# Substitutions in a nanobody designed against a PqqD family protein

The target is a PqqD family protein from Bacteroidota, and the sequence used may represent a single domain.

Target sequence: MKLRADLVLRTIGSDHMIVDPGQEMVDLSTVYTLNDTAAWLWEQLQGIDFTIASIVELLCQQYEVTEQQALADAETLIKDFEKQGLLEK

Starting nanobody (VHH): QVQLVESGGGSVQAGGSLRLSCVASGDISSNYIMGWFRQAPGKEREGVAALLVDSRSTYYADSVKGRFTVSLDNAKNTVYLQMNSLKPEDTALYYCAAVQKTHIVSLLERDFKYWGQGTQVTVSA

A model of the two together, with the target as the first chain:
């Protein structure tokens, strides 16, 4: 899996937003809010091929979580990325 | 349970101003996103403005940017939409909405969980 390379993460204070800065008009419908964990993962995974196992490893290294908790969180994150159209092929 | 009640709608001539209020029952503190949406007759509901409660950051549709301002009074559990320089195309039923911020939340209506009943704004030419 790869994250869309045409999207940009913006961090303003404590806010993390994904925006499409391309040639099309940017409005409310093209803005996604991310929590701290999702924003950190976006930065780690941008530009690389990853799997659910990649996310689990990153979560376990960065946070005090079990592999089972990290797997559940990673599955939720991937479903959210797919739902919102944030993944490439 | 969170309930949202809008008020302040009405009729105004083009170039006029209105201030909408949205009173929340329940706690809309820190991890909520508050939004204003509108629906004109025969059209889909569209996003107008959003406010992140934790940071007070605000986001606007391009069609209203510079004319509308969203704000929050935590003490009154009330979100406001100040609408200036109103145009006939701003005529719509205006809704207040709320959602808790999770891993990823879009500012699209489908992600908002709590909704008010709406308040009508009519702008005559």
């Amino acid at each position: 899996m790869k994250l869309r390379a045409d999207l940009v993460l913006r961090t303003i204070g404590s806010d993390h937003m994904i925006v499409d800065p391309g040639q099309e008009m940017v409005d409310l419908s093209t803005v996604y809010t991310l929590n701290d964990t999702a924003a950190w993962l976006w930065e780690q995974l941008q530009g690389i091929d990853f799997t659910i196992a990649s996310i689990v490893e990153l979560l376990c290294q960065q946070y005090e979580v079990t592999e089972q908790q990290a797997l559940a969180d990673a599955e939720t994150l991937i479903k959210d990325f797919e739902k919102q159209g944030l993944l490439e092929k | 349970q969170v309930q949202l009640v809008e008020s302040g709608g009405g009729s105004v001539q083009a170039g006029g101003s209105l201030r909408l209020s949205c009173v929340a029952s329940g706690d809309i503190s820190s991890n909520y996103i508050m939004g204003w949406f509108r629906q004109a007759p025969g059209k889909e509901r569209e996003g107008v403005a959003a406010l992140l409660v934790d940071s007070r950051s605000t986001y606007y549709a391009d069609s209203v940017k510079g004319r509308f301002t969203v704000s929050l009074d935590n003490a009154k559990n009330t979100v406001y939409l100040q609408m200036n320089s109103l145009k006939p195309e701003d005529t719509a039923l205006y809704y207040c909405a709320a959602v808790q911020k999770t891993h990823i939340v879009s500012l699209l209506e489908r992600d908002f969980k709590y909704w008010g009943q709406g308040t009508q704004v009519t702008v005559s030419a």

The site considered here comprises target strand residues D15, M17 and Y32 to L34, helical residues including D36, D80, F81, K83 and Q84, and loop residues including S14, V26 to S29, N35 and L86. Numbering runs sequentially along each chain, without an antibody scheme.

All structures and substitution effects are computed predictions, not measurements. Each mutant is built on and compared with the incumbent, the best design so far. The first incumbent is the starting nanobody, which has no reliably modelled binding mode.

## S55L, H103L, V105F and S106N

Combining S55L in CDR2 with H103L, V105F and S106N in CDR3 is predicted to be deleterious. The set adds hydrophobic surface, but neither parent nor mutant is placed reliably on the target. Contacts therefore cannot explain the decline, and the starting design stays.

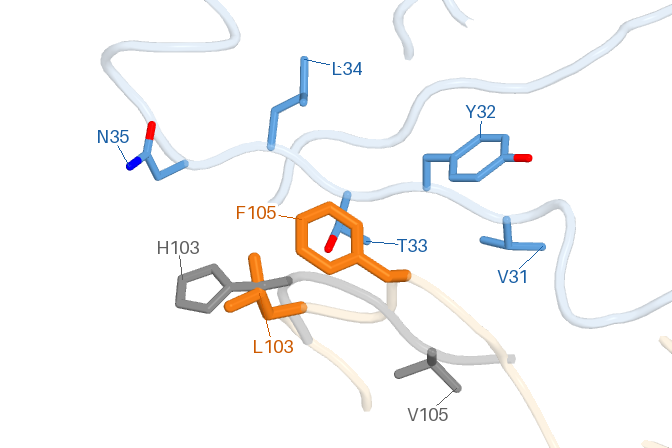
H103L and V105F near target V31 to N35, with the old binder superposed on the new pose; close-ups show old side chains in gray, new ones in orange and target residues in blue. Each close-up shows one of several predicted models, with close polar atoms joined by dashes; the discussion ignores those that don't recur across predictions.

## H103G

H103G, in CDR3, is predicted to improve binding. A defined complex emerges, with the backbone of G103 hydrogen-bonded to the backbone of target N35. Replacing histidine may let the loop settle into an arrangement that permits this pairing. The mutant becomes the incumbent.

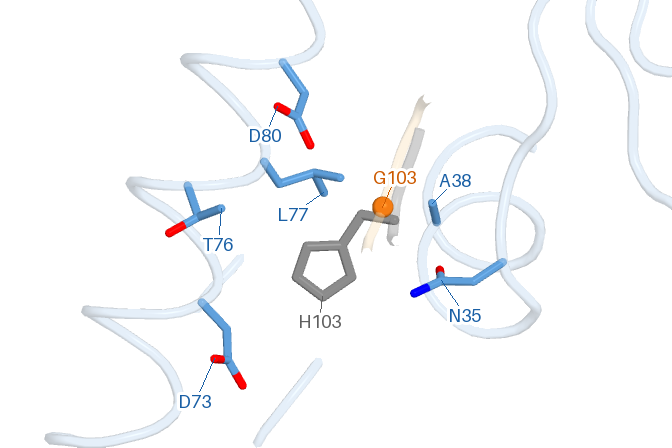
H103G with target N35, A38, L77 and D80.

## S55P

The CDR2 substitution S55P is predicted to be strongly damaging. S55 packs against target D15 and hydrogen-bonds to it, whereas the mutant has no dependable binding mode. Proline offers neither a hydroxyl nor a backbone NH to a carboxylate, and it may also distort the loop.

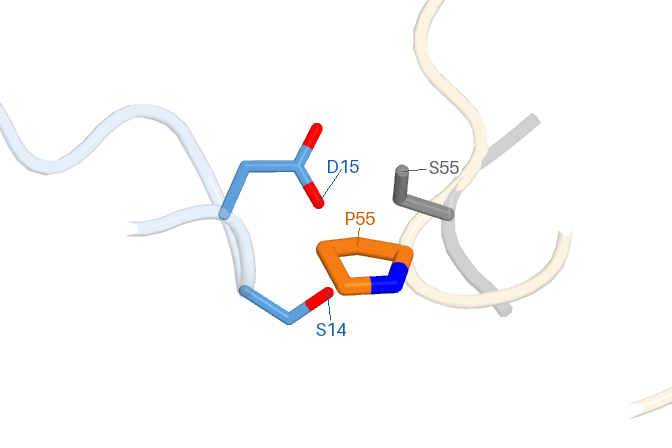
S55P beside target S14 and D15, with the mutant superposed on the earlier pose.

## T102H, I104L, S106N and D111L

Together, these CDR3 substitutions are expected to hurt considerably. In the incumbent, T102 grazes target N35, S106 rests on target Y32, and I104 lies against target L34, L77, D80, F81 and L86. Binder D111 forms a salt bridge with target K83 and a hydrogen bond to Q84. The mutant cannot be placed with confidence. Leucine cannot reproduce the polar contacts of D111, but the blame cannot be assigned to any one change.

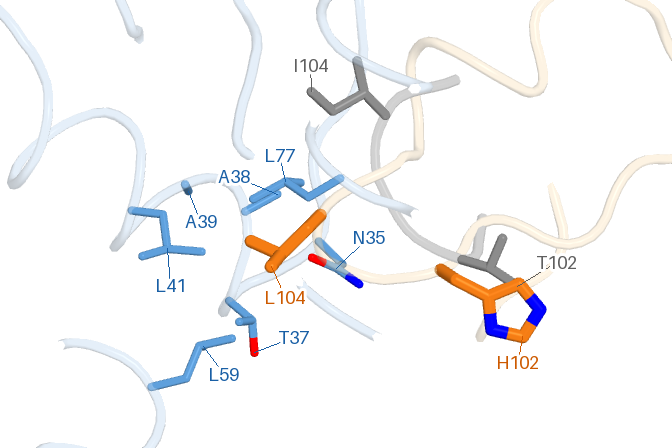
I104L and T102H near target N35, A38, L41 and L77, with the mutant superposed on the earlier pose.

## D111A

On its own, D111A in CDR3 is predicted to weaken binding severely. Alanine removes the carboxylate that pairs with target K83 and accepts a hydrogen bond from Q84, and the modelled complex becomes unreliable. These contacts plausibly anchor CDR3 to the target helix.

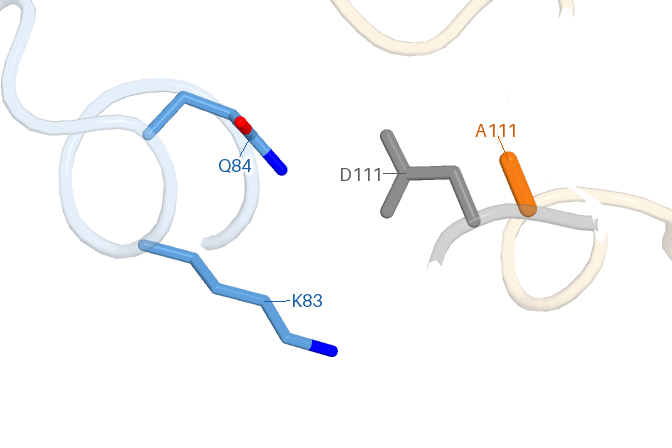
D111A with target K83 and Q84.

## G103S

In this background, G103S is predicted to be highly deleterious. The incumbent's CDR3 glycine pairs with the main chain of target N35, while the serine mutant yields no trustworthy complex. Serine can in principle make the same backbone bond, so the contacts leave the loss unexplained. G103 stays.

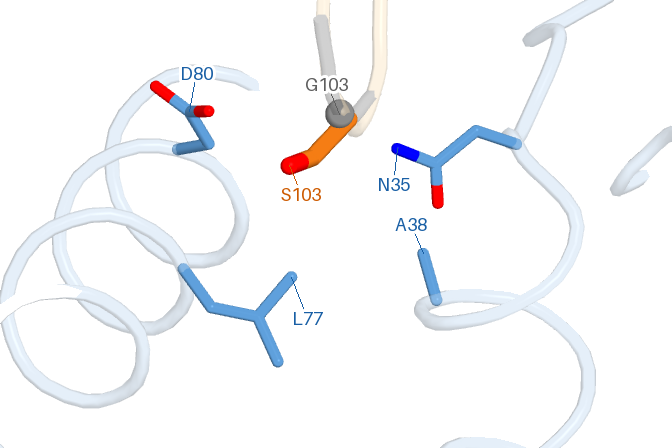
G103S with target N35, A38, L77 and D80.

## S57R

S57R, in CDR2, is predicted to impair binding. S57 only brushes target D15, whereas arginine forms a salt bridge with it and packs against both D15 and I12. The added contacts do not account for the decline. Accommodating a long, flexible side chain may cost more than the charge pair returns.

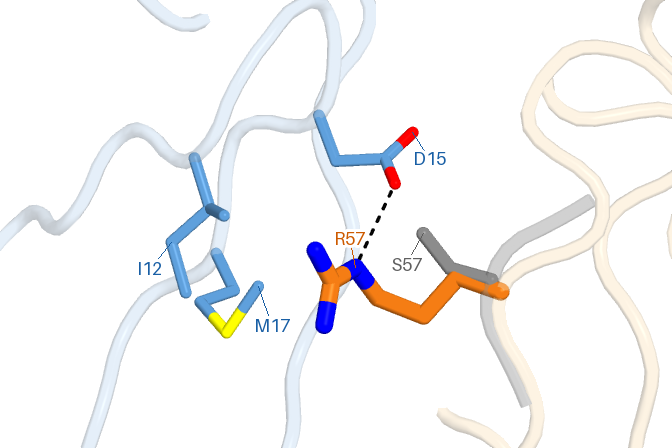
S57R with target I12, D15 and M17.

## S57G

Glycine at the same position is expected to hurt greatly. The light contact between S57 and target D15 gives way to a complex too uncertain to interpret. Since arginine is also unfavorable, serine may suit this position by being compact and polar without loosening CDR2 as glycine can.

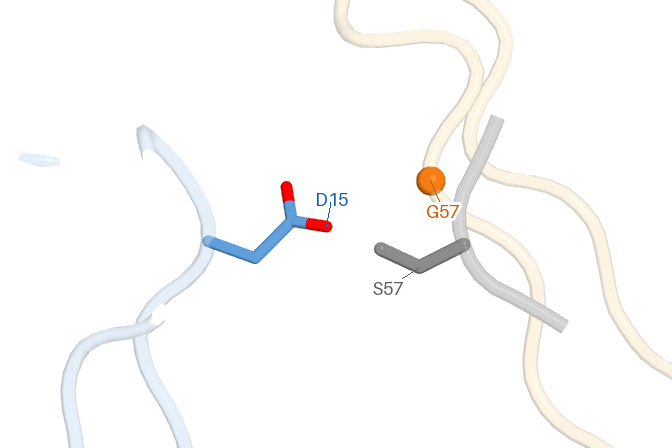
S57G with target D15.

## K101L and I104V

The CDR3 pair K101L and I104V is predicted to be beneficial. K101 packs against target T33 alone, while leucine covers T33, L34 and N35, suggesting that a nonpolar side chain suits this end of the strand. The smaller V104 keeps target L34 and F81 but gives up packing with L77, D80 and L86.

Elsewhere, binder L52 leaves target T33 and binder Y59 leaves target L28. Binder D54 also no longer lies close to the like charge of target D15, which may relieve repulsion. The two substitutions are not separated, and both are carried forward.

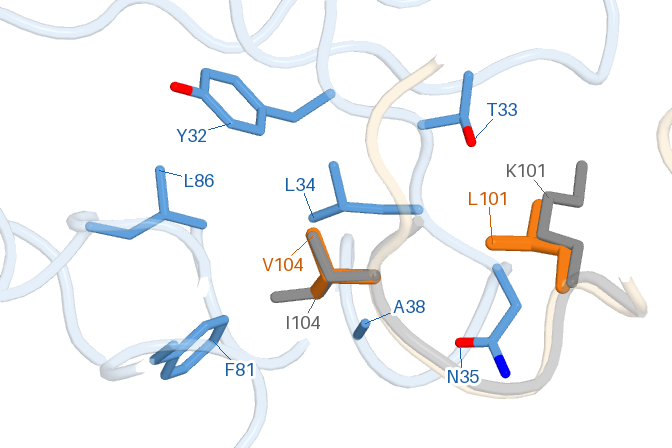
I104V and K101L with target Y32 to N35, F81 and L86.

## S55W

A large loss of binding is predicted for S55W in CDR2. Serine hydrogen-bonds to target D15, and with tryptophan no credible complex remains. Like proline, tryptophan lacks the hydroxyl, and its bulk may be hard to fit beside the aspartate.

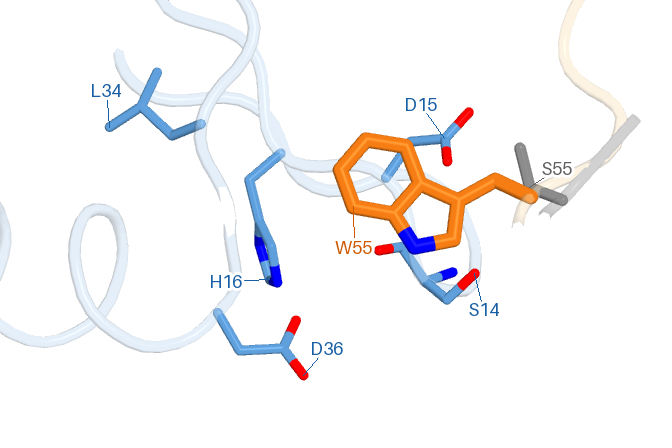
S55W near target S14, D15, H16 and D36, with the mutant superposed on the earlier pose.

## D111T

D111T is predicted to be very damaging. The aspartate's bonds to target K83 and Q84 give way to an unresolved binding mode. Threonine can form hydrogen bonds but is uncharged, so polarity alone appears insufficient at this CDR3 position.

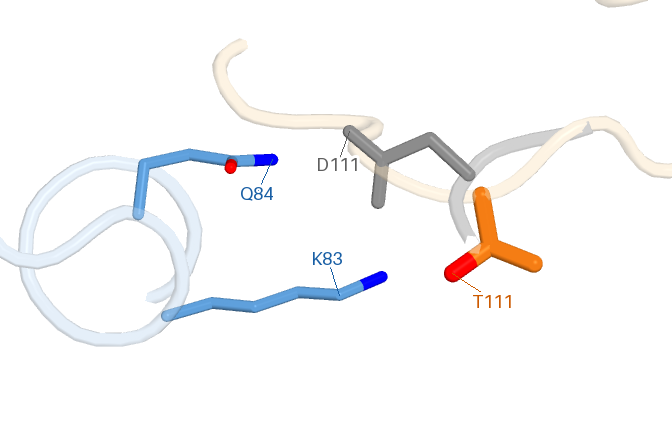
D111T beside target K83 and Q84, with the mutant superposed on the earlier pose.

## L52P and L101V

L52P in CDR2, combined with L101V in CDR3, is predicted to impair binding substantially. L52 packs against target D15, which proline scarcely reaches, while V101 retains the leucine's contacts with target T33, L34 and N35. Binder D54 gains a backbone hydrogen bond to target S14 and framework D62 meets target M25, but binder V105 loses a backbone hydrogen bond to target T33. Proline may reshape CDR2 and shift the interface, although a contribution from valine cannot be excluded.

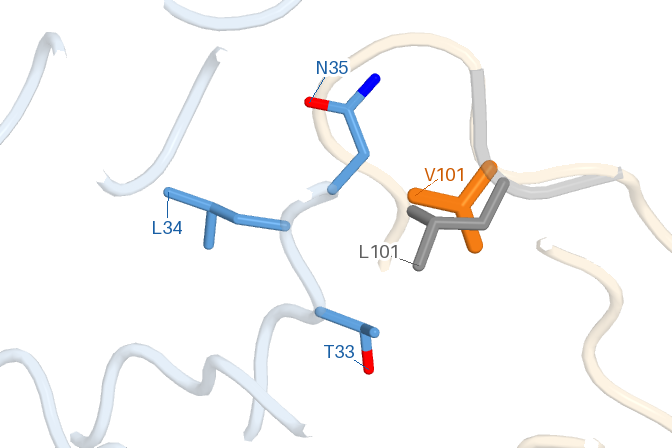
L101V with target T33, L34 and N35.

## D111G

D111G is expected to hurt badly. Without a side chain, this CDR3 position cannot engage target K83 or Q84, and the binder's placement again becomes uncertain. Alanine, threonine and glycine differ in size and flexibility yet fare alike, pointing to the missing carboxylate as the likely cause.

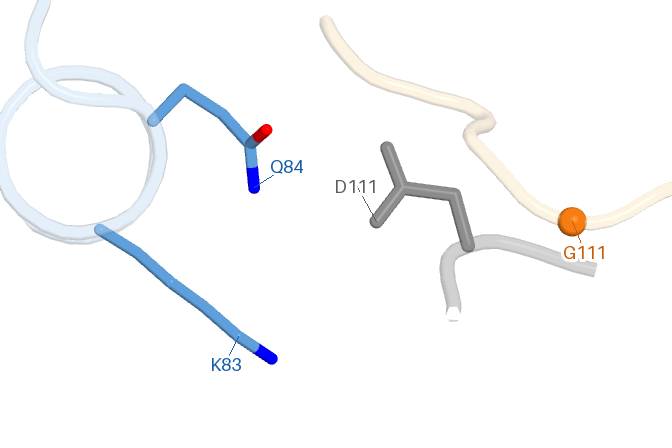
D111G with target K83 and Q84.

## G103M

Methionine at CDR3 position 103 is predicted to weaken binding. It preserves the glycine's main-chain bond to target N35 and adds packing against N35, T37, A38, D73, T76 and L77. Binder L52 also regains target T33, and binder V104 reaches target D80. A long side chain can thus be modelled here, but the extra contact brings no net benefit, for reasons the contacts do not reveal.

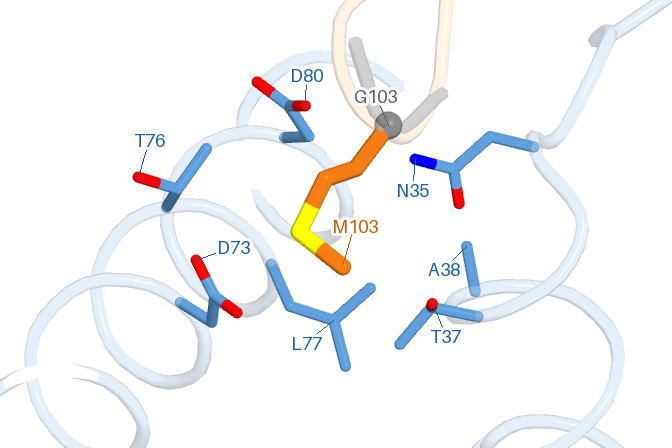
G103M with target N35, T37, A38, D73, T76 and L77.

## D54R

Reversing a CDR2 charge with D54R is predicted to be advantageous. D54 has no persistent target contact. Arginine forms a salt bridge with target D36, packs against S14 and makes hydrogen bonds to that serine, including to its backbone. Binder V104 also gains packing with target D80. A positive side chain plausibly complements the acidic surface around target D15 and D36, and R54 joins the incumbent.

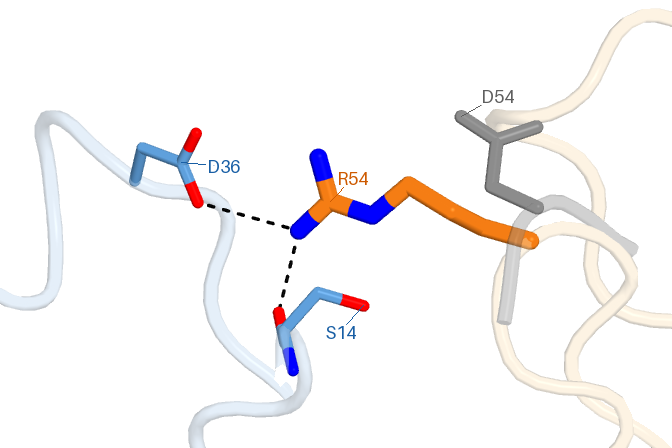
D54R with target S14 and D36.

## N31S, Q100E, G103S and L107Y

N31S in CDR1, together with Q100E, G103S and L107Y in CDR3, is predicted to strengthen binding. Binder positions 31 and 100 make no lasting target contact before or after. S103 keeps the backbone bond to target N35 and adds packing and a hydrogen bond with target D80. Y107 retains the leucine's packing against target L28 and V31, and also packs against and hydrogen-bonds to T33.

Binder Y59 gains a hydrogen bond to target D15, and V104 extends its packing to target Q84 and L86. Binder V104 and V105 each lose a backbone hydrogen bond, to target D80 and T33 respectively.

G103S alone was strongly unfavorable in an earlier incumbent, so its effect may depend on the accompanying or intervening substitutions. None of the four can be credited individually, and all are kept.

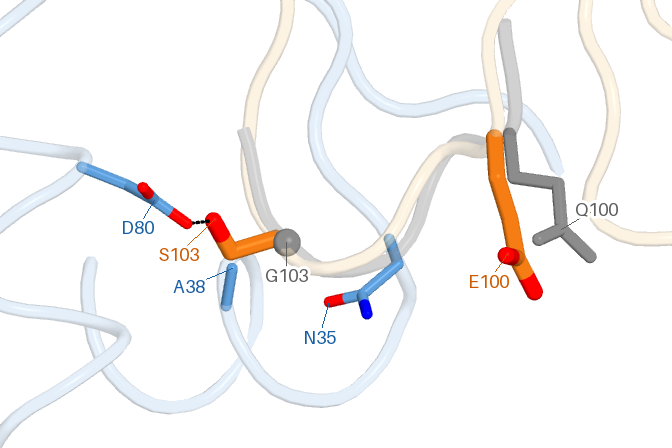
G103S and Q100E with target N35, A38 and D80.

## L101T

L101T, in CDR3, is predicted to be markedly deleterious. Leucine lies across target T33, L34 and N35, whereas the threonine mutant has no well-defined placement. Being short and polar, threonine probably supplies too little nonpolar surface, which even the earlier lysine could offer through its aliphatic stem.

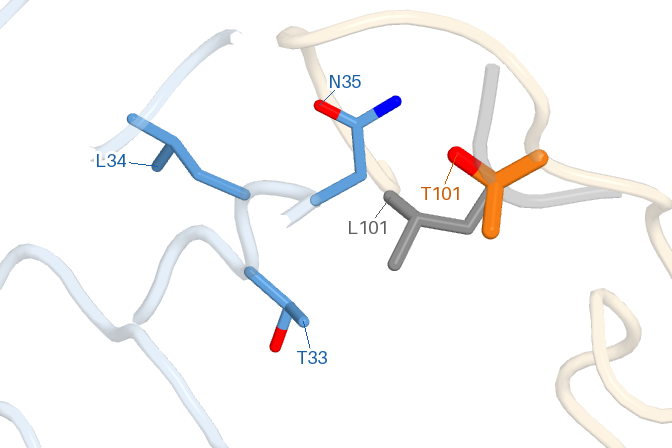
L101T near target T33, L34 and N35, with the mutant superposed on the earlier pose.

## L108I

The CDR3 substitution L108I is predicted to be neutral. Leucine packs against target S29, while isoleucine makes no consistent contact. Meanwhile, binder Y59 gains packing with target V26, and binder S106 hydrogen-bonds to target Q84. Either the S29 contact matters little or these gains offset it. The incumbent keeps L108.

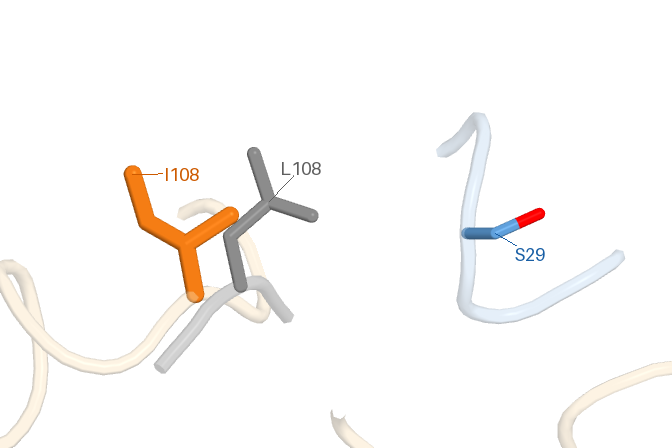
L108I with target S29.

## The resulting design

The best design carries N31S, D54R, Q100E, K101L, G103S, I104V and L107Y. It is predicted to bind far better than the starting nanobody, and its interface is modelled with confidence.

Final sequence: QVQLVESGGGSVQAGGSLRLSCVASGDISSSYIMGWFRQAPGKEREGVAALLVRSRSTYYADSVKGRFTVSLDNAKNTVYLQMNSLKPEDTALYYCAAVELTSVVSYLERDFKYWGQGTQVTVSA

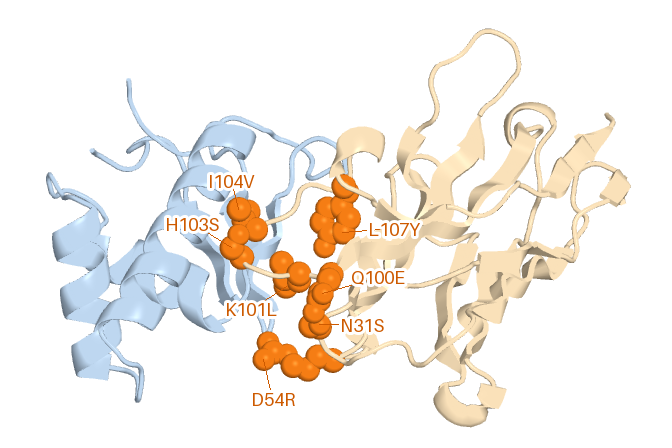
The whole final complex, with the target in pale blue, the binder in pale orange and side chains that differ from the start as orange spheres.

## What the predictions favor on this target

The predictions favor a CDR3 that runs along target Y32 to N35, with main-chain hydrogen bonds from binder S103 to target N35 and from binder V105 to target T33. Nonpolar side chains accompany this pairing: leucine at 101 covers target T33 to N35, and valine at 104 sits among target Y32, L34, F81 and L86. Tyrosine at 107 combines packing on target L28 and V31 with a hydrogen bond to T33, although its benefit is not isolated. Position 103 favors glycine over histidine or methionine, and accepts serine only in a suitable background.

Polar contacts flank this core. Binder position 111 calls for aspartate opposite target K83 and Q84, and position 54 favors arginine toward target D36. Serines at 55 and 57, together with Y59, supply hydrogen bonds to target D15.

The changes to avoid are removal of the charge at 111, proline or tryptophan at 55, glycine or arginine at 57, threonine at 101, and L52P combined with L101V. Position 108 tolerates either leucine or isoleucine. As S57R and G103M show, additional contacts do not by themselves mean stronger predicted binding.